Target, the uncharacterized protein MJ0282 from Methanocaldococcus jannaschii: MKMFHKIYFGDSVVKLTEEMVKSLENEIVFIATASKDGVPNVAAMRAIKVLDAEKGIVLIADNFMNKTLKNILENPKVALTTANCKDMPYQYKGTAEYYKEGEYLKIAEEVDKALKPDLKPKGAVVIKITEIYNLKSGPDAGKLIAKDE

Starting design, a 93-residue minibinder: SMSPEEMYEILFERVGERSKDLDPDSGDMLIDIADQVFEELLEENPEFSEEDRKEAKKAENEVVNELAKDFFKESNKYFKELQKEKKAAPEFN

Predicted structure:
């Protein structure tokens, strides 16, 4: 049976290092998405929390998403990078799922309170990171750091 | 010497001008724009007391909430369309 729009988390996981967690939670994160026809979009996000570093689970609060949300619902594949600190970005690839209620929405509300107490998210994007690439200059530039199977 | 109302007006004008062309999909950047303008206001007024700085921060939050209304309107338009369609967000399993 073919299943549409479901995220399957296999036995292998991609671990996020402490440096990656601090970067994702404290820097501006750019999220790349695409429509089912491959029309790309990039948006800047600020309300982010790493839910589980060992399993590579990241939450983004949906404060103002429009094109980003439309794309995620048609095509769950996403990529993330951060506004650089000088010379140390990573590229993250993953699959996304959107939640309009429940535990993930409550976490998104807590994330917003840390930024601006008056913000109220419409939902939460939860991303399972499946690949990480090094973007730092040097002999390992562009190399795969981690990938789940 | 600067009243809370004057703080609000200055912040509203400056944040509004800097964010007028911001793509709503990146609306989280309204927060960073406002924080930058807030820091500039503090730099321009080194004589501000702790109370003045708290009032300026309160004014900044009010400005963000007011300017964000248009961003919420645009994102809510799609969100309402999403709720009408059978393609509601998939359940997490």
């Amino acid at each position: 049976m073919k299943m549409f729009h479901k995220i399957y988390f296999g036995d292998s996981v991609v671990k996020l290092t402490e440096e990656m967690v601090k970067s994702l939670e404290n820097e501006i994160v750019f999220i790349a998405t695409a429509s089912k026809d491959g029309v790309p979009n990039v948006a800047a996000m600020r309300a982010i929390k790493v839910l589980d570093a060992e399993k590579g689970i990241v939450l983004i609060a949906d404060n103002f998403m429009n094109k980003t949300l439309k794309n995620i619902l048609e095509n769950p594949k996403v990529a993330l990078t951060t506004a650089n600190c000088k010379d140390m970005p990573y590229q993250y690839k993953g699959t996304a799922e959107y939640y309009k209620e429940g535990e993930y929405l409550k976490i998104a509300e807590e994330v917003d309170k840390a930024l601006k107490p008056d913000l109220k998210p419409k939902g939460a994007v939860v991303i399972k990171i499946t690949e990480i690439y090094n973007l730092k200059s040097g002999p390992d530039a562009g190399k795969l750091i981690a990938k789940d199977e | 010497s600067m009243s809370p109302e004057e703080m609000y007006e200055i912040l509203f004008e400056r944040v509004g001008e800097r964010s007028k062309d911001l793509d709503p999909d990146s609306g989280d950047m309204l927060i960073d724009i406002a924080d930058q303008v807030f820091e500039e206001l503090l730099e321009e007024n080194p004589e501000f007391s702790e109370e003045d700085r708290k009032e300026a921060k309160k004014a900044e939050n009010e400005v963000v909430n007011e300017l964000a209304k248009d961003f919420f309107k645009e994102s809510n338009k799609y969100f309402k369309e999403l709720q009408k369609e059978k393609k509601a967000a998939p359940e997490f399993n």

The site spans target strands around A44 and Y98, a loop carrying F64, the helix that follows it, and a charged stretch from K116 to K122. The binder meets it with helices 2 and 3 and nearby loops. All structures and binding outcomes here are computed, not measured. Each design mutates the incumbent, the best design so far.

## Design 1

Problem: In helix 3, S75 rests against target F64 and hydrogen-bonds to target K122. Would dropping S75M from the panel mean missing a better binder?

Solution: No, predicted binding declines sharply, and the start remains the incumbent. No reliable complex emerges. Methionine lacks serine's hydroxyl and may fit this spot poorly.

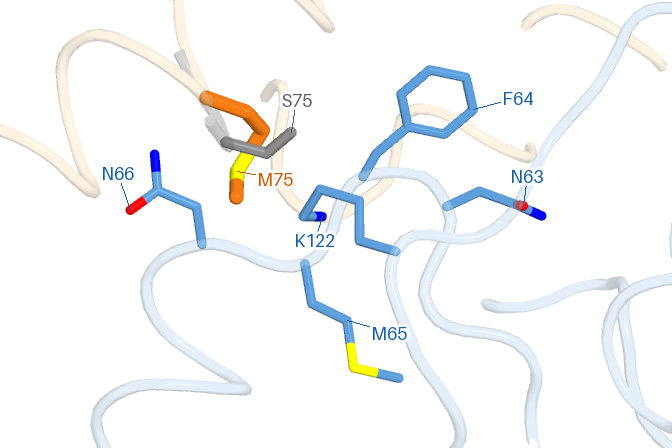
S75M beside target F64, M65 and K122, with the old side chain gray, the new one orange and target residues blue. The close-ups each come from a single predicted structure, whose polar contacts are dashed; the discussion ignores those that don't recur across predictions.

## Design 2

Problem: M29 in helix 2 touches target I28 and A44, S75 meets target F64 and K122, and F92 in the tail touches target Y99. Is binding gained or reduced with M29R, S75V and F92G?

Solution: Greatly reduced in the prediction, so the incumbent stays. The binder's placement is uncertain. Lost nonpolar contacts or the missing hydroxyl could each contribute.

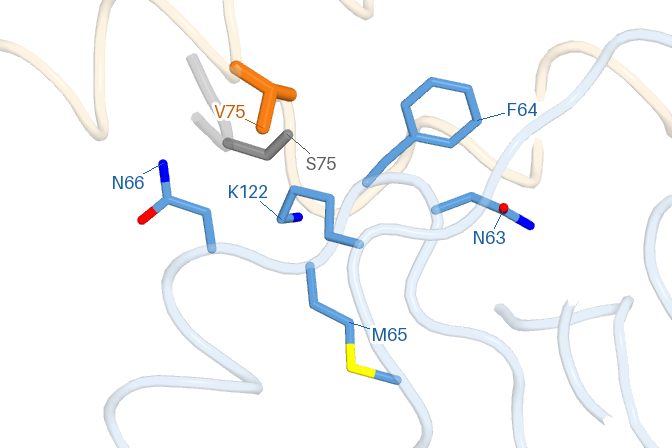
S75V beside target F64, M65 and K122.

## Design 3

Problem: A88, in the tail loop, has no lasting contact with the target. How would you characterise the impact of A88L on the bound state?

Solution: The modelled bound state is stabilised, and A88L joins the incumbent. Leucine lies against target L73 and Y98, apparently reaching a hydrophobic patch that alanine is too short to cover.

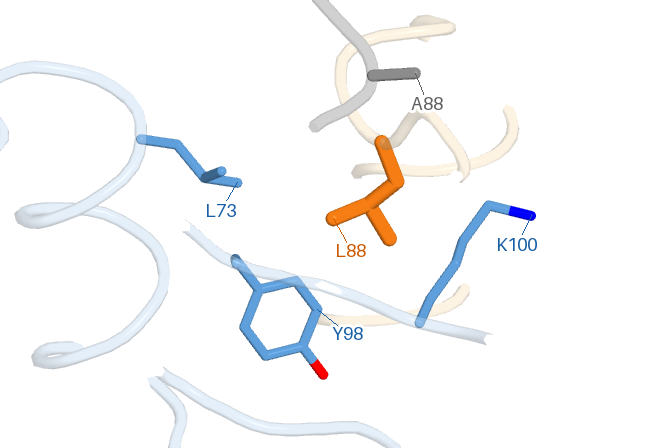
A88L beside target L73, Y98 and K100.

## Design 4

Problem: N65 in helix 3 hydrogen-bonds to target D118. Where does the N65Y variant land relative to the incumbent?

Solution: On par in predicted binding, so N65 stays. Tyrosine leans on target P117 instead, perhaps trading a polar contact for a nonpolar one of similar worth.

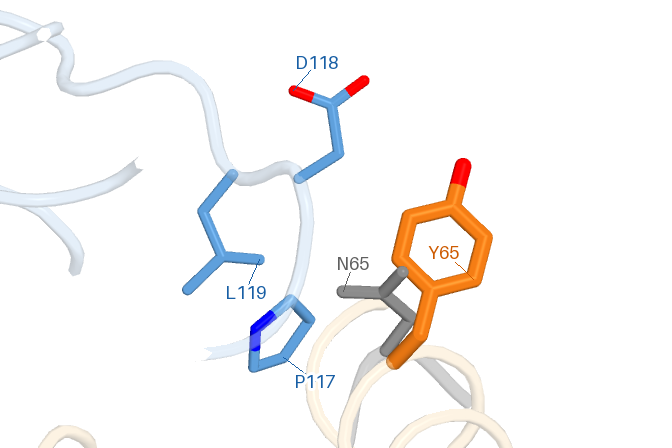
N65Y beside target P117, D118 and L119.

## Design 5

Problem: Loop residue D25 hydrogen-bonds to target N41 and T68 and to the backbone of N66 and T68. L88 covers target L73 and Y98. Would skipping D25Y with L88Q mean missing a better binder?

Solution: No, computed binding falls steeply, and neither is kept. There is no dependable pose. Tyrosine probably disrupts aspartate's hydrogen bonds, while glutamine may suit the hydrophobic patch less well.

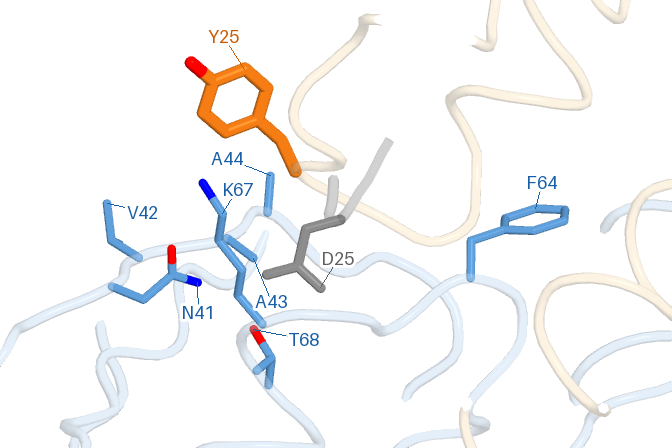
D25Y beside target N41, A43, K67 and T68.

## Design 6

Problem: In helix 3, V64 touches target K116, and F79 touches target Y98, K100 and K122. In the tail, E91 grazes target H5. Is binding gained or reduced with V64F, F79R and E91D?

Solution: Gained, by a large predicted margin, and all three carry forward. Binder F64 reaches target L119 as well as K116. R79 forms a salt bridge with target D62 and a hydrogen bond to the target's M65 backbone, despite the nearby positive K122. D91 has no stable partner. Fuller packing and the new charge pair are plausible causes, but their shares cannot be separated.

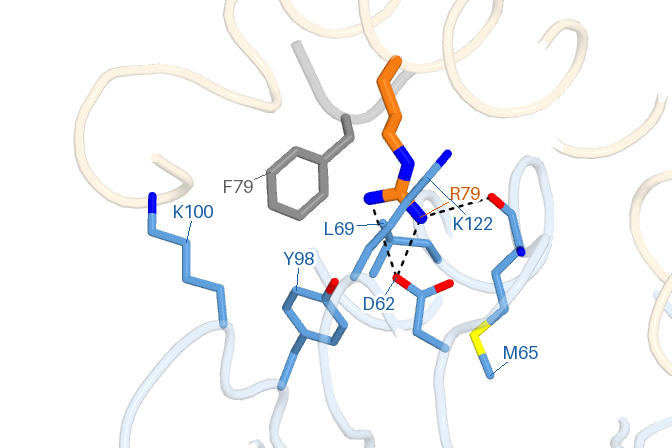
F79R beside target D62, M65, Y98 and K122.

## Design 7

Problem: In helix 2, G27 brushes target F64, while D28 hydrogen-bonds to target N63 and the backbone of R46 and A47. N61 in helix 3 touches target P117. What do G27Y, D28L and N61V do to the bound state?

Solution: It is predicted to be strongly destabilised, and the incumbent stands. No convincing arrangement appears. Leucine cannot replace aspartate's hydrogen bonds, and tyrosine may crowd the interface.

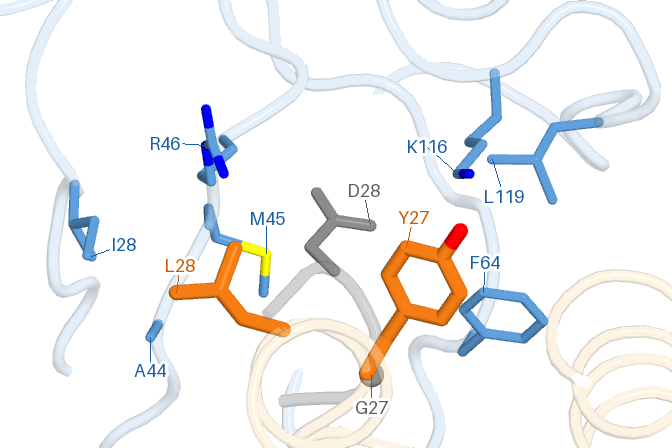
D28L and G27Y beside target M45, R46 and F64.

## Design 8

Problem: Loop residue S26 nestles against target A44 and hydrogen-bonds to its backbone. Where does S26N land relative to the incumbent?

Solution: Below it in predicted binding, so S26 stays. Asparagine keeps the hydrogen bond but loses the packing, suggesting that the smaller serine fits this strand more closely.

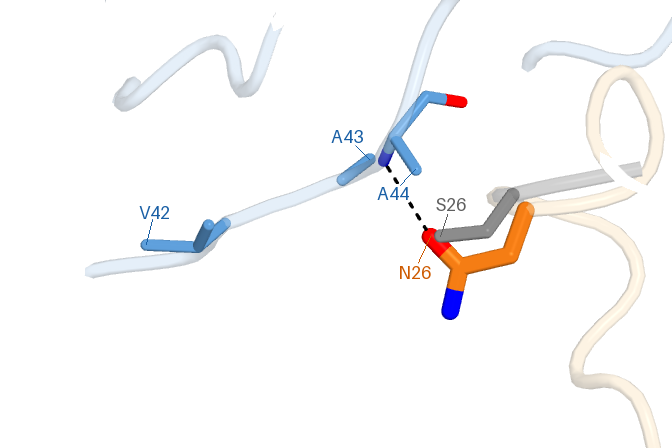
S26N beside target V42, A43 and A44.

## Design 9

Problem: S26 meets target A44, and R53 in helix 3 has no regular target partner. S75 touches target F64 and hydrogen-bonds to target K122 and the M65 backbone. Would dropping the S26N, R53K and S75N design mean missing a better binder?

Solution: No, expected binding declines, and none is retained. N75 adds hydrogen bonds to target N66 and the F64 backbone, but N26 again loses its packing, and K53 stays unengaged. S26N is unfavorable alone and may explain the decline.

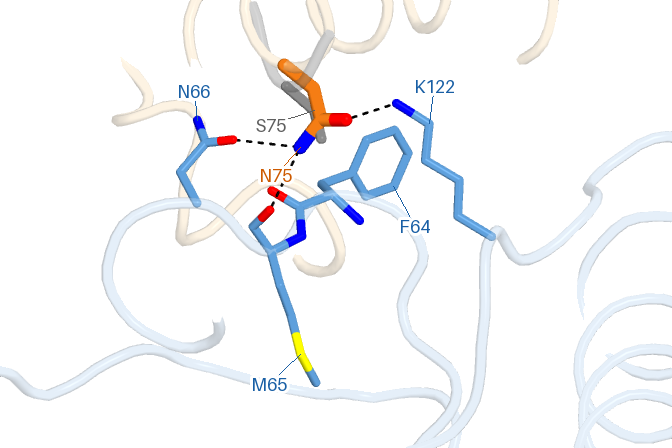
S75N beside target F64, M65, N66 and K122.

## Design 10

Problem: Y78 in helix 3 lies along target N66, K67 and K70. Is binding gained or reduced with Y78F?

Solution: Neither; the prediction is about the same, and Y78 stays. Phenylalanine touches the same residues, so the hydroxyl seems dispensable.

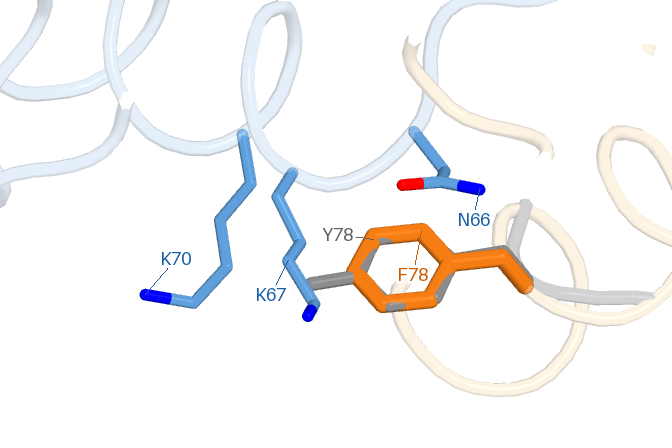
Y78F beside target N66, K67 and K70.

## Design 11

Problem: D25 hydrogen-bonds around target N41 and T68, binder F64 touches target K116 and L119, and R79 pairs with target D62. How do D25F, F64W and R79D affect the bound state?

Solution: The computed bound state is greatly destabilised, and the incumbent holds. The binder shifts. F25 merely touches target N66, W64 keeps the same partners, and D79 pairs with target K100 instead of D62. Losing the D25 hydrogen bonds and reversing the charge at 79 are the likeliest costs.

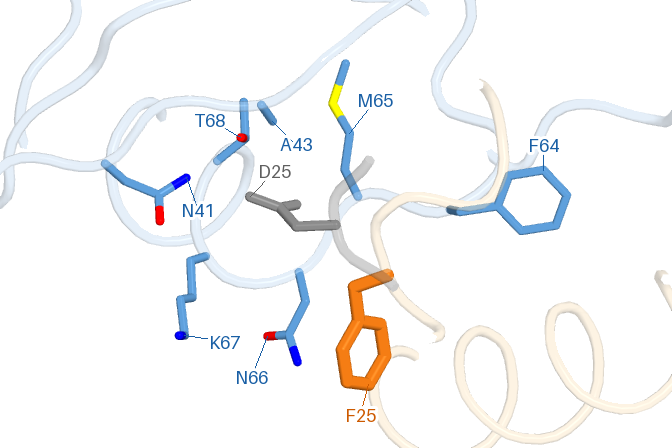
D25F beside target N41, N66, K67 and T68.

## Design 12

Problem: D25 and D28 both hydrogen-bond to target backbone and side chains, while N76 in helix 3 skims target K122. Where does the D25V, D28I and N76Y variant land?

Solution: Far below the incumbent in predicted binding, so it is set aside. No trustworthy pose results, plausibly because nonpolar side chains leave the aspartates' polar partners unsatisfied.

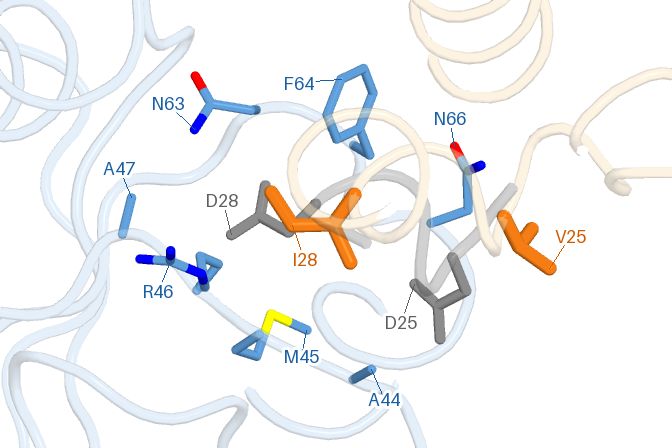
D25V and D28I beside target R46, A47, N63 and N66.

## Design 13

Problem: D32 in helix 2 forms a salt bridge with target R46. F71 and S75 in helix 3 touch target F64, and S75 also bonds to target M65 and K122. Would omitting the D32K, F71S and S75W design mean missing a better binder?

Solution: No, modelled binding weakens, and the incumbent remains. In a shifted pose, K32 touches target I28, S71 loses contact, and W75 hydrogen-bonds to target N66. The lost salt bridge and reduced cover over target F64 may both matter.

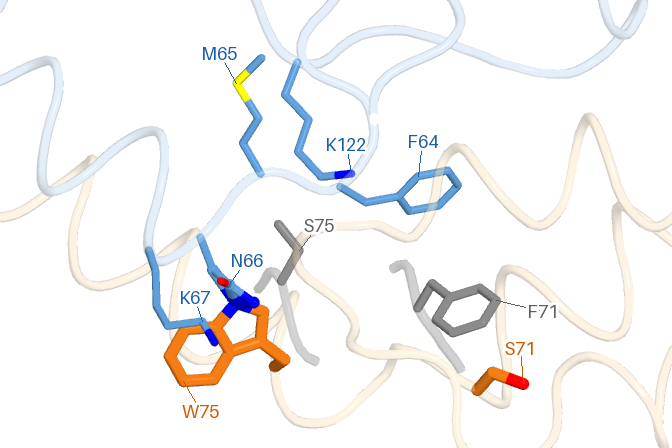
S75W and F71S beside target F64, N66 and K122.

## Design 14

Problem: F72 in helix 3 sits against target F64 and L119. Is binding gained or reduced with F72E?

Solution: Neither; computed binding is essentially unchanged, so the mutation is not kept. E72 forms a salt bridge with target K122, which may offset losing both the ring's packing and the bridge from R79 to target D62.

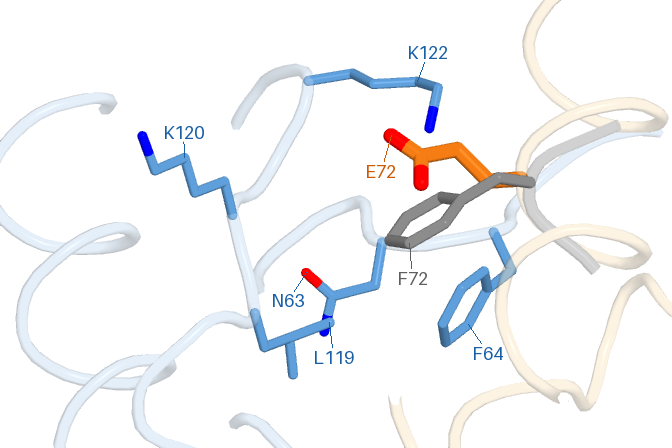
F72E beside target F64, L119 and K122.

## Design 15

Problem: Loop residue P24 only grazes target F64 and N66. How would you characterise the impact of P24I on the bound state?

Solution: The predicted bound state is about as stable, and P24 stays. Isoleucine makes the same glancing contacts, so it probably adds little.

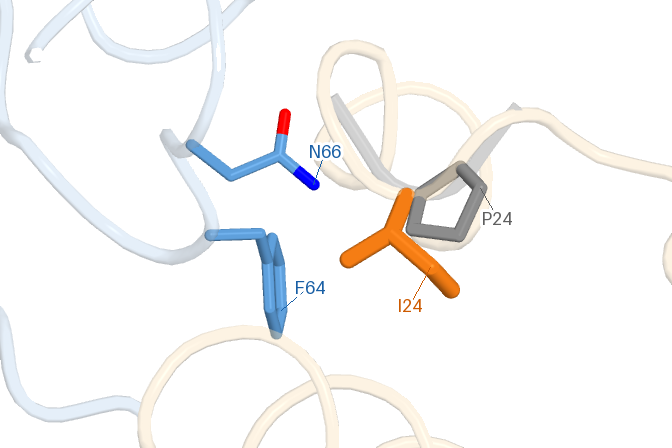
P24I beside target F64 and N66.

## Design 16

Problem: F72 touches target F64 and L119. In the tail, K87 pairs with target E74 but lies near the positive target K70. Where does F72N with K87L land relative to the incumbent?

Solution: Above it in predicted binding, and both carry forward. N72 still touches target F64 and hydrogen-bonds to K122, while L87 rests against target E74. The new hydrogen bond, relief of charge repulsion, or both may be responsible.

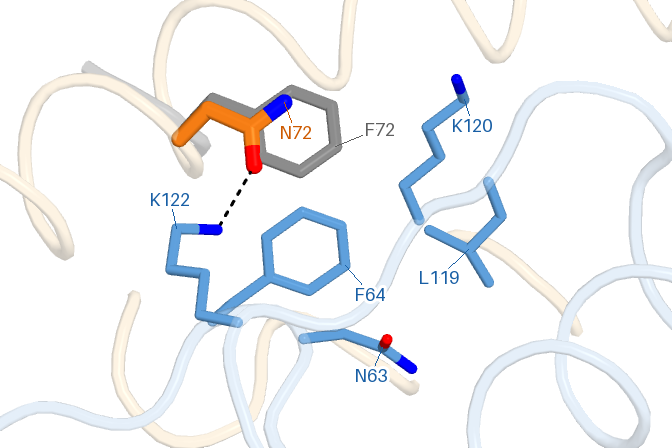
F72N beside target F64, L119 and K122.

## Design 17

Problem: D35 in helix 2 pairs with target K116, Y78 touches target N66 and K67, and the tail backbone at A89 hydrogen-bonds to target K100. Would dropping the D35E, Y78I and A89L design mean missing a better binder?

Solution: No, it is expected to bind about the same, and the incumbent stays. E35 loses the salt bridge, I78 touches only target N66, and L89 keeps the backbone bond. New hydrogen bonds elsewhere, including N61 to target K116, may compensate.

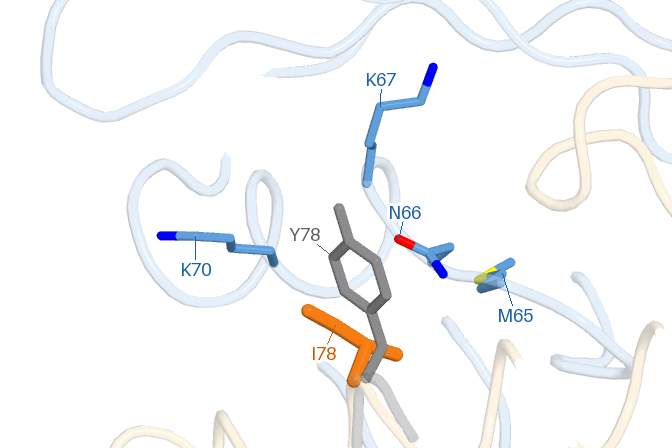
Y78I beside target N66, K67 and K70.

## What the predictions favor

Design 16 is the best overall, with predicted binding far better than the start. It carries V64F, F72N, F79R, K87L, A88L and E91D.

Final sequence: SMSPEEMYEILFERVGERSKDLDPDSGDMLIDIADQVFEELLEENPEFSEEDRKEAKKAENEVFNELAKDFNKESNKYRKELQKEKLLAPDFN

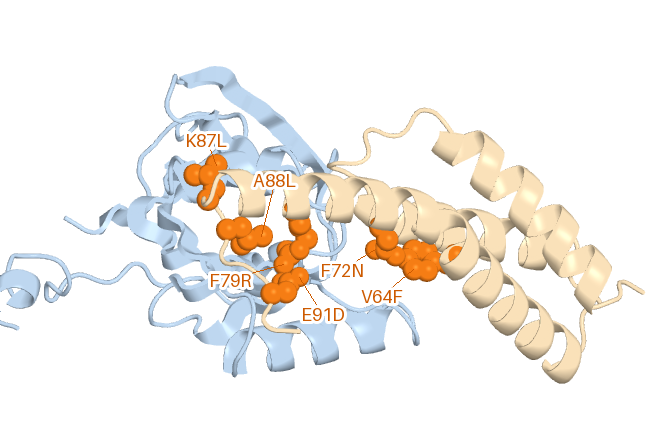
The final complex, with the target pale blue, the binder pale orange and side chains that differ from the start as orange spheres.

The predictions favor short polar side chains against the target's exposed backbone: aspartate at binder positions 25 and 28, and serine at 26 and 75. Every design replacing one of these fares worse, although only the serines are tested alone.

Around this polar core, they favor leucine at binder position 88, over target L73 and Y98. Phenylalanine at 64, reaching target L119, and arginine at 79, facing target D62, are favored as part of one combination. Asparagine at 72 and leucine at 87 are favored as another. The best design also keeps F71 against target F64 and D32 opposite target R46. Binder positions 24, 65 and 78 tolerate the replacements tried.

For predicted binding, avoid hydrophobic replacements for D25 and D28, larger side chains at 26 and 75, and probably charge reversals at 32 and 79.